Mutating a minibinder against a DUF484 domain-containing protein

The target, a DUF484 domain-containing protein from Alphaproteobacteria: MTMSDNTAQSDTDMIREFLISNPDFVREDAELFSLIVETDRDDGAIDLGAAARDKLRHEIRQLKSLNESIVETARANLATQSQIHMAVLALLEAESLAGLDKKMSNRLTGALGVDVCRVLIEGHAPVQAAESILGAASGFVGDVLGDHVELLGPVDPANAHALYGQQGARVSSQAIVRLDFNGQDGLMALAARDAHLFQSGQGTELLNFLARAVERMVVQWLHQT

The starting binder, 63 residues long: MTLQEQMASLEYTRDRKEKKLKEVEAAGDTPENRNDIFILKANLKIIEKEHKELEAAIKEEEQ

This is the structural model for those sequences.
């Protein structure tokens, strides 16, 4: 039956394909159309043909919306991988910690589509010209992250200035990753105006790759005065 | 964020850094503590400048 009678399923599929390809077939067939319309009249105040079409239209819109969301997610993942690769390549052009700071301020933010990037390093001496790679007193990383190794979600207004300075006023979502420079604590903080760019529960594999790359690049320069 | 929210965030950051500065100043004279004091004082100097600018912006908005 099931093996040798694929004809019943194939016929159903063939009829479906025919009707899909000929959307007016039922409407132009007076007998079929009458049968559908009479069923609607039997239900009284509700036109079942119109109600059925409305339900199908709603389902099609919902499936299209879901499909667009799935496609957008897949496209966003590929774009994010490309963005991370371009960001790392841009950072590799740096020849000093000051050069790396500039690349992070200018190139990395552009490549990632974020509004601000900060690397905060416990015990690093402040440099007045630095914009992205900054110093913090001991314990700062613990105050921000507690025991967590990463944090994604809304920017906390109470901590916005501590992480992003004056730019904290413009940003709504953030990704923060703990860094370790041979035992010296730090963090990388990315923030964006888009409240939905960074959300808790997102996969962080590419973000962690970037964090490890930044970690290794910074450590090369960190103890050069 | 509103200017008032910006001010609250900045004041929270200032208060935490001032508290940390007092703690480090009391903790003994080590190279690490001297460095933390230097960092905290540099950060607080920037915050004080930003605080004055934000106060002026709030006053201007209220007019």
């Amino acid at each position: 039956m099931t093996m040798s009678d694929n004809t019943a399923q194939s016929d159903t599929d063939m009829i479906r394909e025919f009707l899909i390809s000929n959307p007016d077939f039922v409407r132009e067939d007076a007998e079929l159309f009458s049968l559908i319309v009479e069923t609607d009249r039997d239900d009284g105040a509700i036109d079942l043909g119109a109600a059925a079409r409305d339900k199908l239209r709603h389902e099609i819109r919902q499936l299209k919306s879901l499909n667009e969301s799935i496609v957008e997610t897949a496209r966003a993942n590929l774009a994010t991988q490309s963005q991370i690769h371009m960001a790392v390549l841009a950072l590799l052009e740096a020849e000093s910690l000051a050069g790396l700071d500039k690349k992070m301020s200018n190139r990395l933010t552009g490549a990632l589509g974020v509004d601000v990037c900060r690397v905060l390093i416990e015990g690093h001496a402040p440099v007045q010209a630095a914009e992205s790679i900054l110093g913090a007193a001991s314990g700062f990383v613990g105050d921000v992250l507690g025991d967590h190794v990463e944090l994604l979600g809304p920017v906390d207004p109470a901590n916005a200035h501590a992480l992003y300075g004056q730019q904290g006023a413009r940003v709504s979502s953030q990704a923060i990753v703990r860094l370790d420079f041979n035992g010296q604590d730090g963090l990388m903080a990315l923030a964006a105006r888009d409240a939905h760019l960074f959300q808790s529960g997102q996969g962080t594999e590419l973000l962690n790759f970037l964090a490890r790359a930044v970690e290794r690049m910074v450590v090369q320069w960190l103890h050069q005065t | 964020m509103t200017l008032q929210e910006q001010m609250a965030s900045l004041e929270y950051t200032r208060d935490r850094k001032e508290k940390k500065l007092k703690e480090v100043e009391a903790a003994g004279d080590t190279p690490e503590n001297r460095n933390d004091i230097f960092i905290l004082k540099a950060n607080l100097k920037i915050i004080e400048k930003e605080h004055k600018e934000l106060e002026a912006a709030i006053k201007e908005e209220e007019q």

Two binder helices form most of the interface. Helix 1 lies mainly along target residues P157 to A169, while helix 2 meets target G123, P126 and A136 to S138, then reaches H161 and Q166. Every structure and binding outcome described here is computed rather than measured. Each design is made from, and compared with, the best so far, called the working design. All mutations are in the binder.

1. How should M1Y with L10H rank against the working design? M1, in the opening loop, rests on target A169 and shares a backbone hydrogen bond with it; L10, in helix 1, lies against target H161. Result: far below it in predicted binding. The binder cannot be placed with confidence. Aromatic rings may fit poorly where flexible aliphatic chains sat, but either mutation could be responsible.

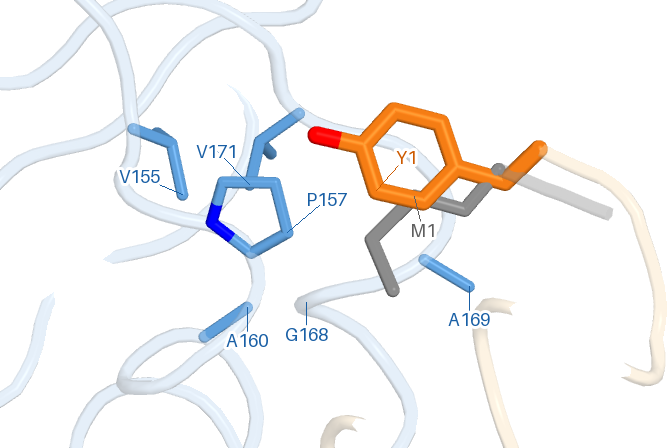
M1Y is overlaid on the working design's pose near target P157, G168 and A169, with the old side chain gray, the new one orange and target residues blue. The close-ups each come from a single predicted structure, whose polar contacts are dashed; only those that persist from model to model count as bonds in the text.

2. Is D36W with I39T a help, a hindrance or neither? In helix 2, D36 touches target A137 and S138 and hydrogen-bonds to the serine's backbone and side chain; I39 sits against target G123 and A136. Result: a large predicted hindrance. No reliable complex emerges. Tryptophan cannot accept hydrogen bonds as aspartate does, and threonine offers less nonpolar surface than isoleucine, so both may contribute.

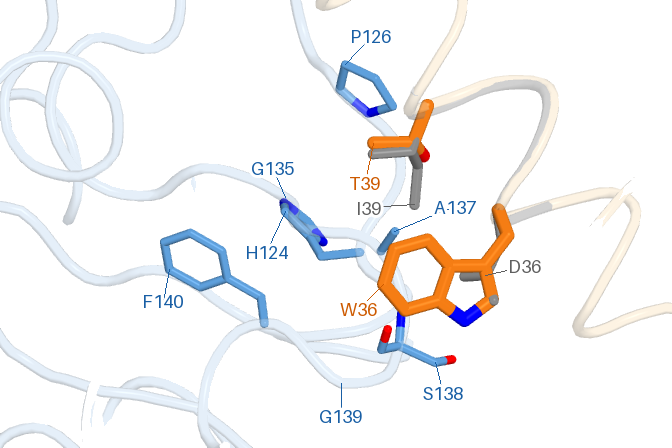
D36W and I39T are overlaid on the working design's pose near target H124, A137 and S138.

3. What do R16V and I39V do to binding? R16, in helix 1, forms a salt bridge with target D143, and I39 covers target G123 and A136. Result: decline, predicted to be steep. The binder's position is uncertain. Valine cannot supply the charge at 16 and is one carbon short of isoleucine at 39, which may loosen both helices at once.

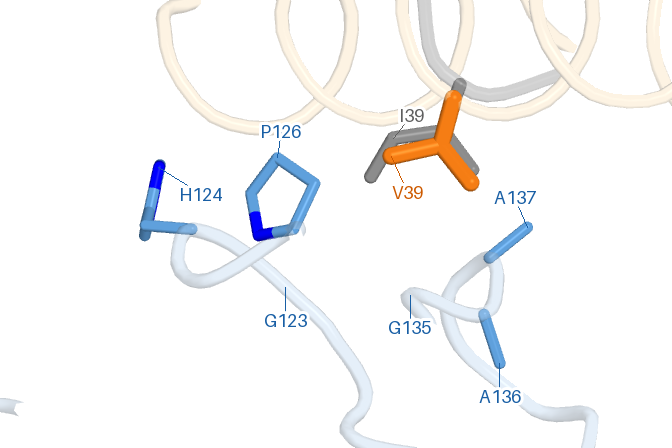
I39V is shown with target G123, H124 and A136.

4. What would you expect from Y12H with R16Q? Y12, in helix 1, leans on target A158, and R16 pairs with target D143. Result: expect weaker binding. H12 still touches A158, but Q16 finds no lasting partner. The lost salt bridge is a plausible cause, although the histidine's effect is not separated from it.

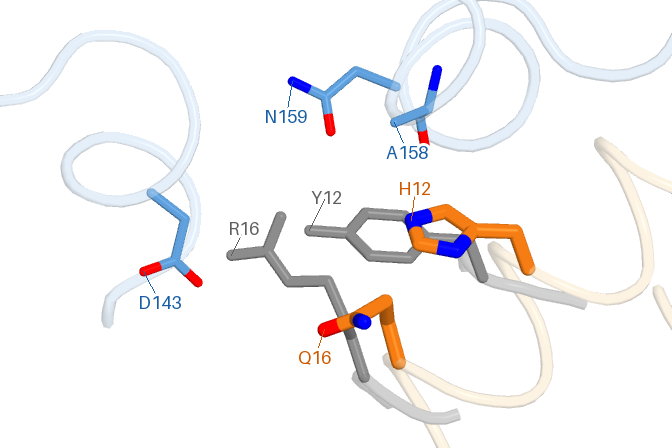
Y12H and R16Q are shown with target D143, A158 and N159.

5. Should R16Y with K20V be avoided? R16 bridges to target D143, while K20, a turn farther along helix 1, hydrogen-bonds to the backbone of target S138. Result: yes, predicted binding drops sharply. The model settles on no dependable arrangement. Two long, positive side chains disappear together, and their replacements probably cannot make the same polar contacts.

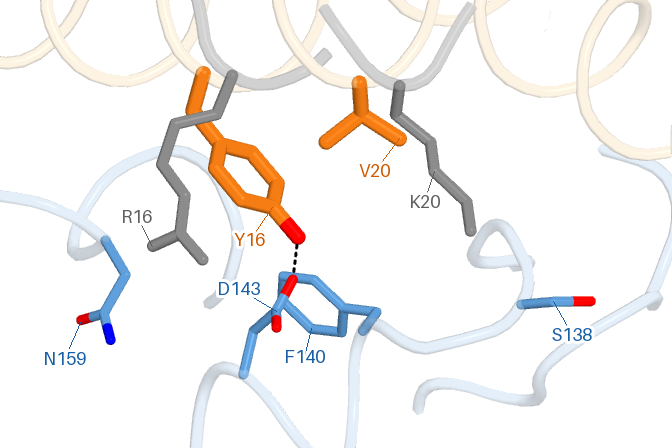
R16Y and K20V appear beside target S138, F140 and D143.

6. Is Y12L with E50D a favorable change? Y12 contacts target A158; E50, in helix 2, hydrogen-bonds to target H161 and rests against Q166. Result: yes, strongly favorable in the prediction, and both mutations enter the working design. L12 keeps the A158 contact, and D50 hydrogen-bonds to both H161 and Q166. Binder R16 gains a bond to the A158 backbone, while binder I47 loses touch with H161. The shorter acid may sit better between its partners, and leucine may leave R16 more room, but neither mutation can take sole credit.

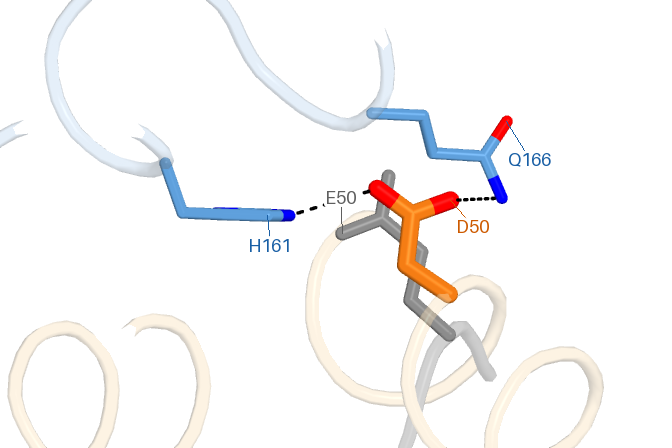
E50D is shown with target H161 and Q166.

7. Where should K20Q with I39L rank against the working design? K20 bonds to the backbone of target S138, and I39 now nestles against target G123, H124 and A136. Result: far below it in modelled binding. No trustworthy placement is found. Leucine matches isoleucine in size but branches differently, so shape may matter here; losing lysine's charge and reach could also explain the fall.

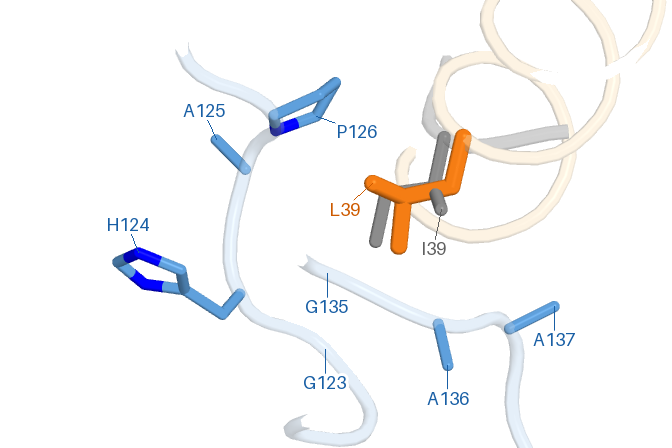
I39L appears among target G123, H124, P126 and A136.

8. Do L10N and N35Q help, hinder or do neither? L10 touches target H161, and N35, in helix 2, hydrogen-bonds to the backbone of target G123. Result: they hinder predicted binding greatly. Both new residues keep those contacts, and Q35 also presses on G123. Binder D36 loses its packing against target S138, though packing is gained at target P157 and H161. These shifts do not readily explain so large a drop.

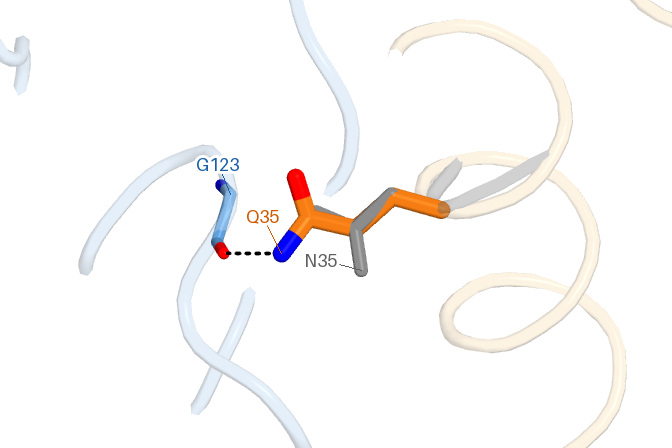
N35Q is shown beside target G123.

9. Which word describes the effect of D36Y with N43A? D36 holds target S138 through hydrogen bonds and touches A137; N43, also in helix 2, only grazes target G135. Result: decline, and a large one as computed. The bound arrangement is unresolved. Replacing a compact hydrogen-bond acceptor with a bulky ring seems the likelier cause, though N43A is not tested alone.

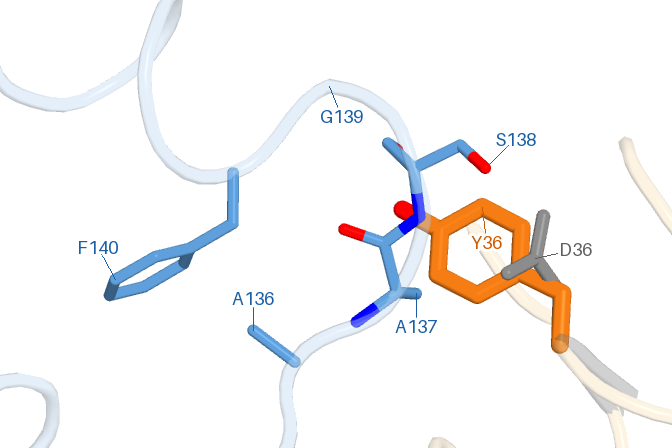
D36Y is overlaid on the working design's pose near target A137, S138 and F140.

10. What should you expect from S9M with L10V? S9, in helix 1, hydrogen-bonds to the backbone at target P157 and H161, and L10 lies against H161. Result: expect stronger binding; both mutations join Y12L and E50D in the working design. M9 settles against target A160 and G168, V10 retains H161, and binder T13 now touches H161 too. Binder M1 loses its backbone bond to target A169. Methionine's fit over small residues may outweigh the lost hydrogen bonds, although valine may share the credit.

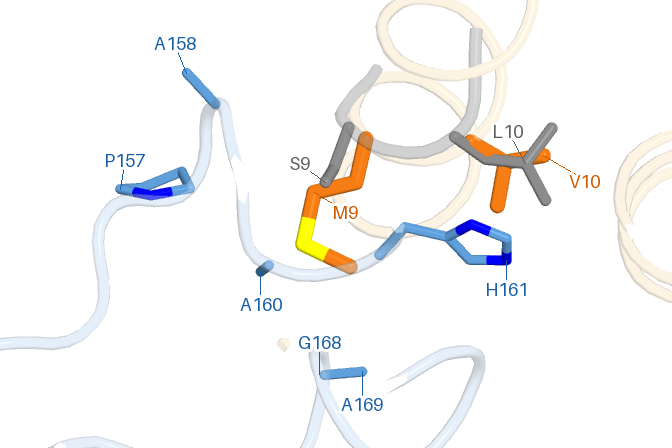
S9M and L10V are shown with target A160, H161 and G168.

11. Is V10L with D36N a pair to avoid? V10 contacts target H161, while D36 lies against target A137 and S138 and bonds to the latter. Result: yes, computed binding falls a long way. L10 touches H161, and N36 keeps the hydrogen bonds and the A137 contact, losing only its packing against S138. That small change hardly explains the outcome. The missing negative charge may matter, as may the return to leucine.

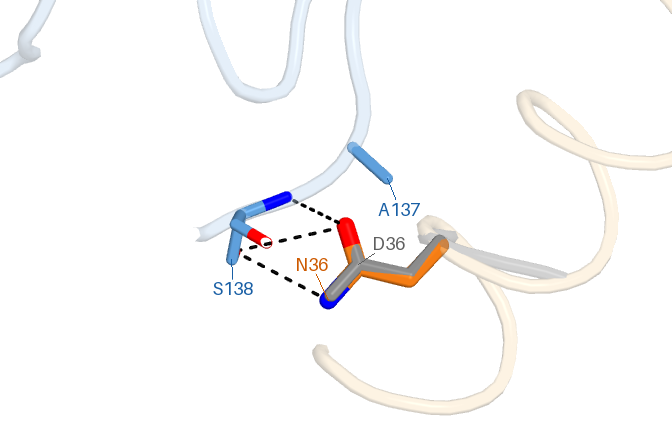
D36N appears beside target A137 and S138.

12. Would M9V with D36W be favorable? M9 covers target A160 and G168, and D36 engages target A137 and S138. Result: no, it is predicted to be very unfavorable. No convincing complex forms in the model. Valine probably lacks methionine's reach, and tryptophan may crowd the target loop around S138.

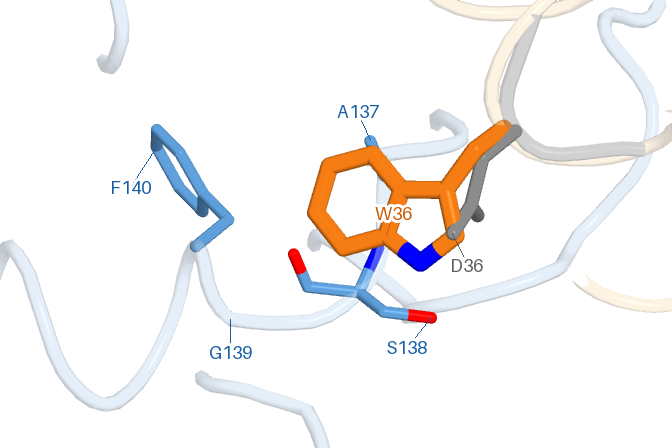
D36W is overlaid on the working design's pose near target A137, S138 and G139.

13. How does V10M with R16H rank against the working design? V10 rests on target H161, and R16 at this stage hydrogen-bonds to target N159 and the backbone of A158. Result: far below it, by prediction. The binder has no well-defined position. Histidine is shorter than arginine and mostly uncharged, so it may miss those partners; methionine could also be too long at 10.

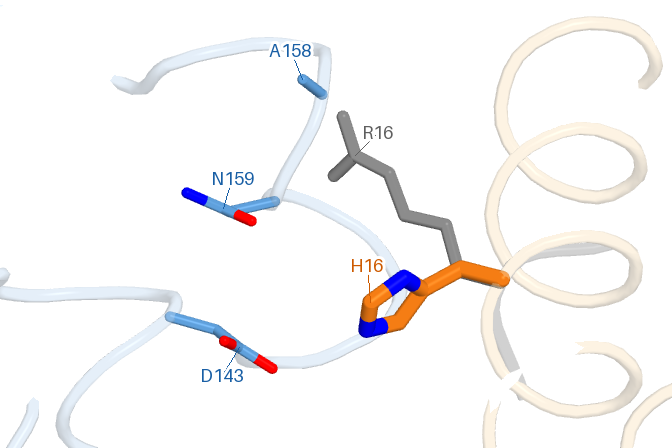
R16H is overlaid on the working design's pose near target D143, A158 and N159.

14. What is the verdict on K17L with I39T: help, hindrance or neither? K17, in helix 1, just brushes target F140, and I39 fits against target G123, H124 and A136. Result: a major hindrance to predicted binding. L17 makes no persistent contact, and T39 touches target G135 and A136, leaving G123 and H124. Although binder M9 gains contact with target H161, the lost packing at 39 plausibly matters more. A cost from K17L remains possible.

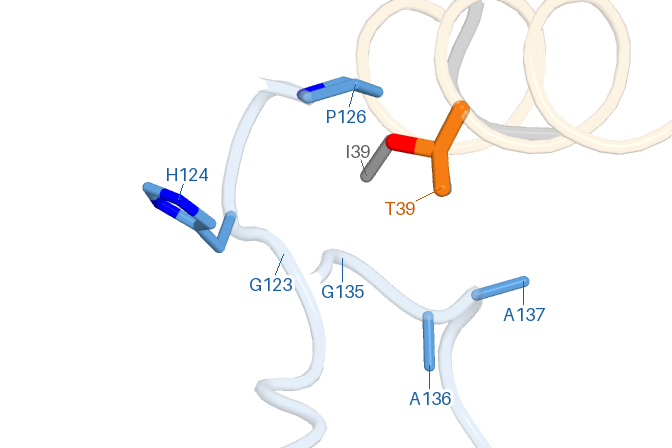
I39T is shown with target G123, H124, G135 and A136.

15. What follows from D50E with E53P? D50 hydrogen-bonds to target H161 and Q166, and E53, also in helix 2, bonds to Q166. Result: decline, modelled as severe. E50 keeps the H161 bond, but neither position now hydrogen-bonds to Q166. Binder M9 also leaves target G168, while binder T13 and R16 add contacts. The lost Q166 bonds and proline's tendency to disrupt helices are both reasonable explanations.

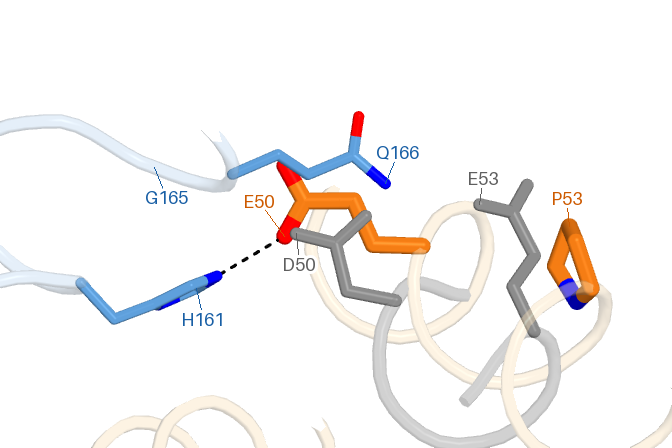
D50E and E53P appear with target H161, G165 and Q166.

16. What would you expect if I39S and E53S were applied? I39 lies across target G123, H124 and A136, and E53 bonds to target Q166. Result: expect much weaker binding. The prediction gives no reliable docking. Serine is probably too small to fill the space at 39 or to reach Q166 from 53.

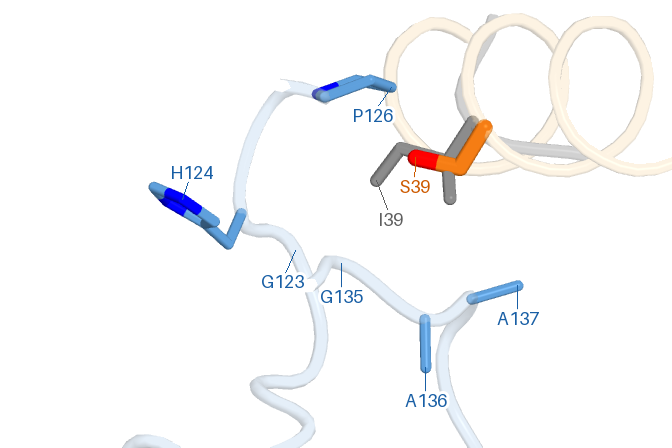
I39S is overlaid on the working design's pose near target G123, H124 and A136.

17. Should F38R with I39Y be avoided? F38, in helix 2, rests on target P126, next to the contacts of I39 with target G123, H124 and A136. Result: yes, predicted binding drops steeply. Where the binder sits is unclear. Arginine gives up the favorable pairing of an aromatic ring with proline, and tyrosine may be too large at 39.

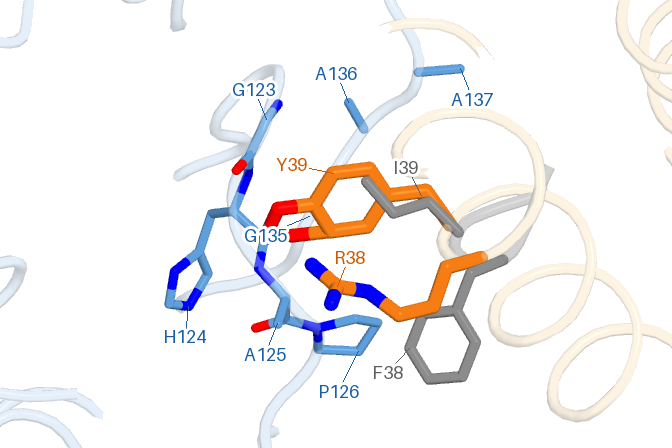
F38R and I39Y are shown with target G123, H124, P126 and A136.

18. Is R16K with E60A favorable for binding? R16 bonds to target N159 and the A158 backbone; E60, late in helix 2, has no stable target contact. Result: neutral in the prediction, so the working design stays as it is. K16 keeps the backbone bond but loses N159, and A60 remains out of contact. A long, positive hydrogen-bond donor appears sufficient at 16.

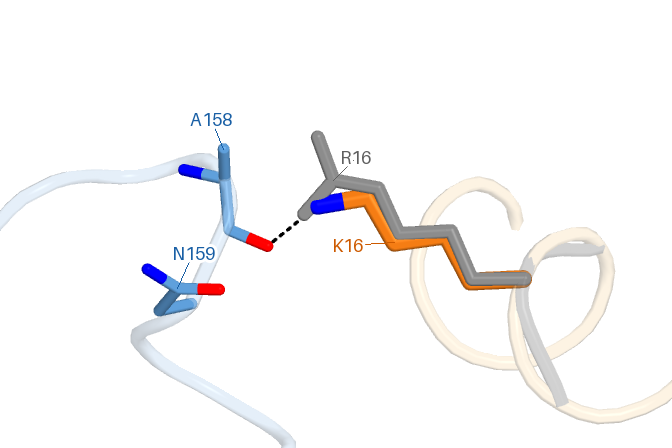
R16K appears beside target A158 and N159.

The best design carries S9M, L10V, Y12L and E50D. It is predicted to bind far better than the starting binder, with a confidently modelled interface.

Its sequence: MTLQEQMAMVELTRDRKEKKLKEVEAAGDTPENRNDIFILKANLKIIEKDHKELEAAIKEEEQ

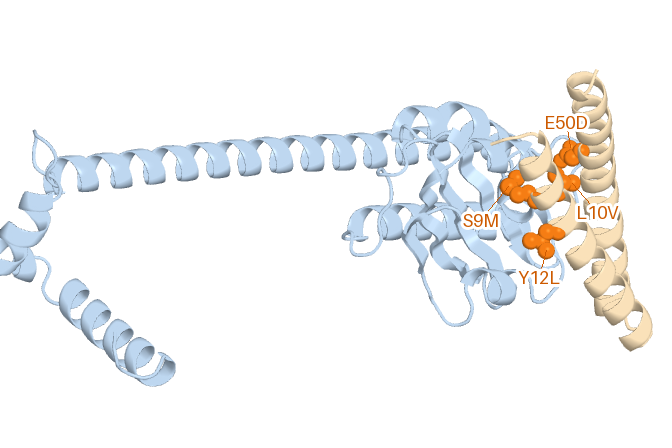
The final complex shows the target in pale blue and the binder in pale orange, with side chains that differ from the start as orange spheres.

What does this target want from a binder? Along helix 1, the predictions favor aliphatic side chains: M9 against target A160 and G168, V10 against H161, and L12 against A158. Binder position 16 does best with arginine or lysine reaching the backbone of target A158. On helix 2, they favor the short acid D50 between target H161 and Q166, with binder E53 also bonding to Q166. The gains come from paired mutations, so individual contributions remain uncertain.

The predictions also favor keeping binder D36 at target S138 and binder I39 against target G123, H124 and A136. Every design that alters either fares far worse, even with similar side chains, though each carries a second mutation. Thinner evidence supports keeping binder K20 and N35 for their bonds to the target backbone, and the ring of F38 on target P126. The predictions argue against bulky rings or loss of charge at 36, changes of size or branching at 39, uncharged residues at 16, and proline in helix 2.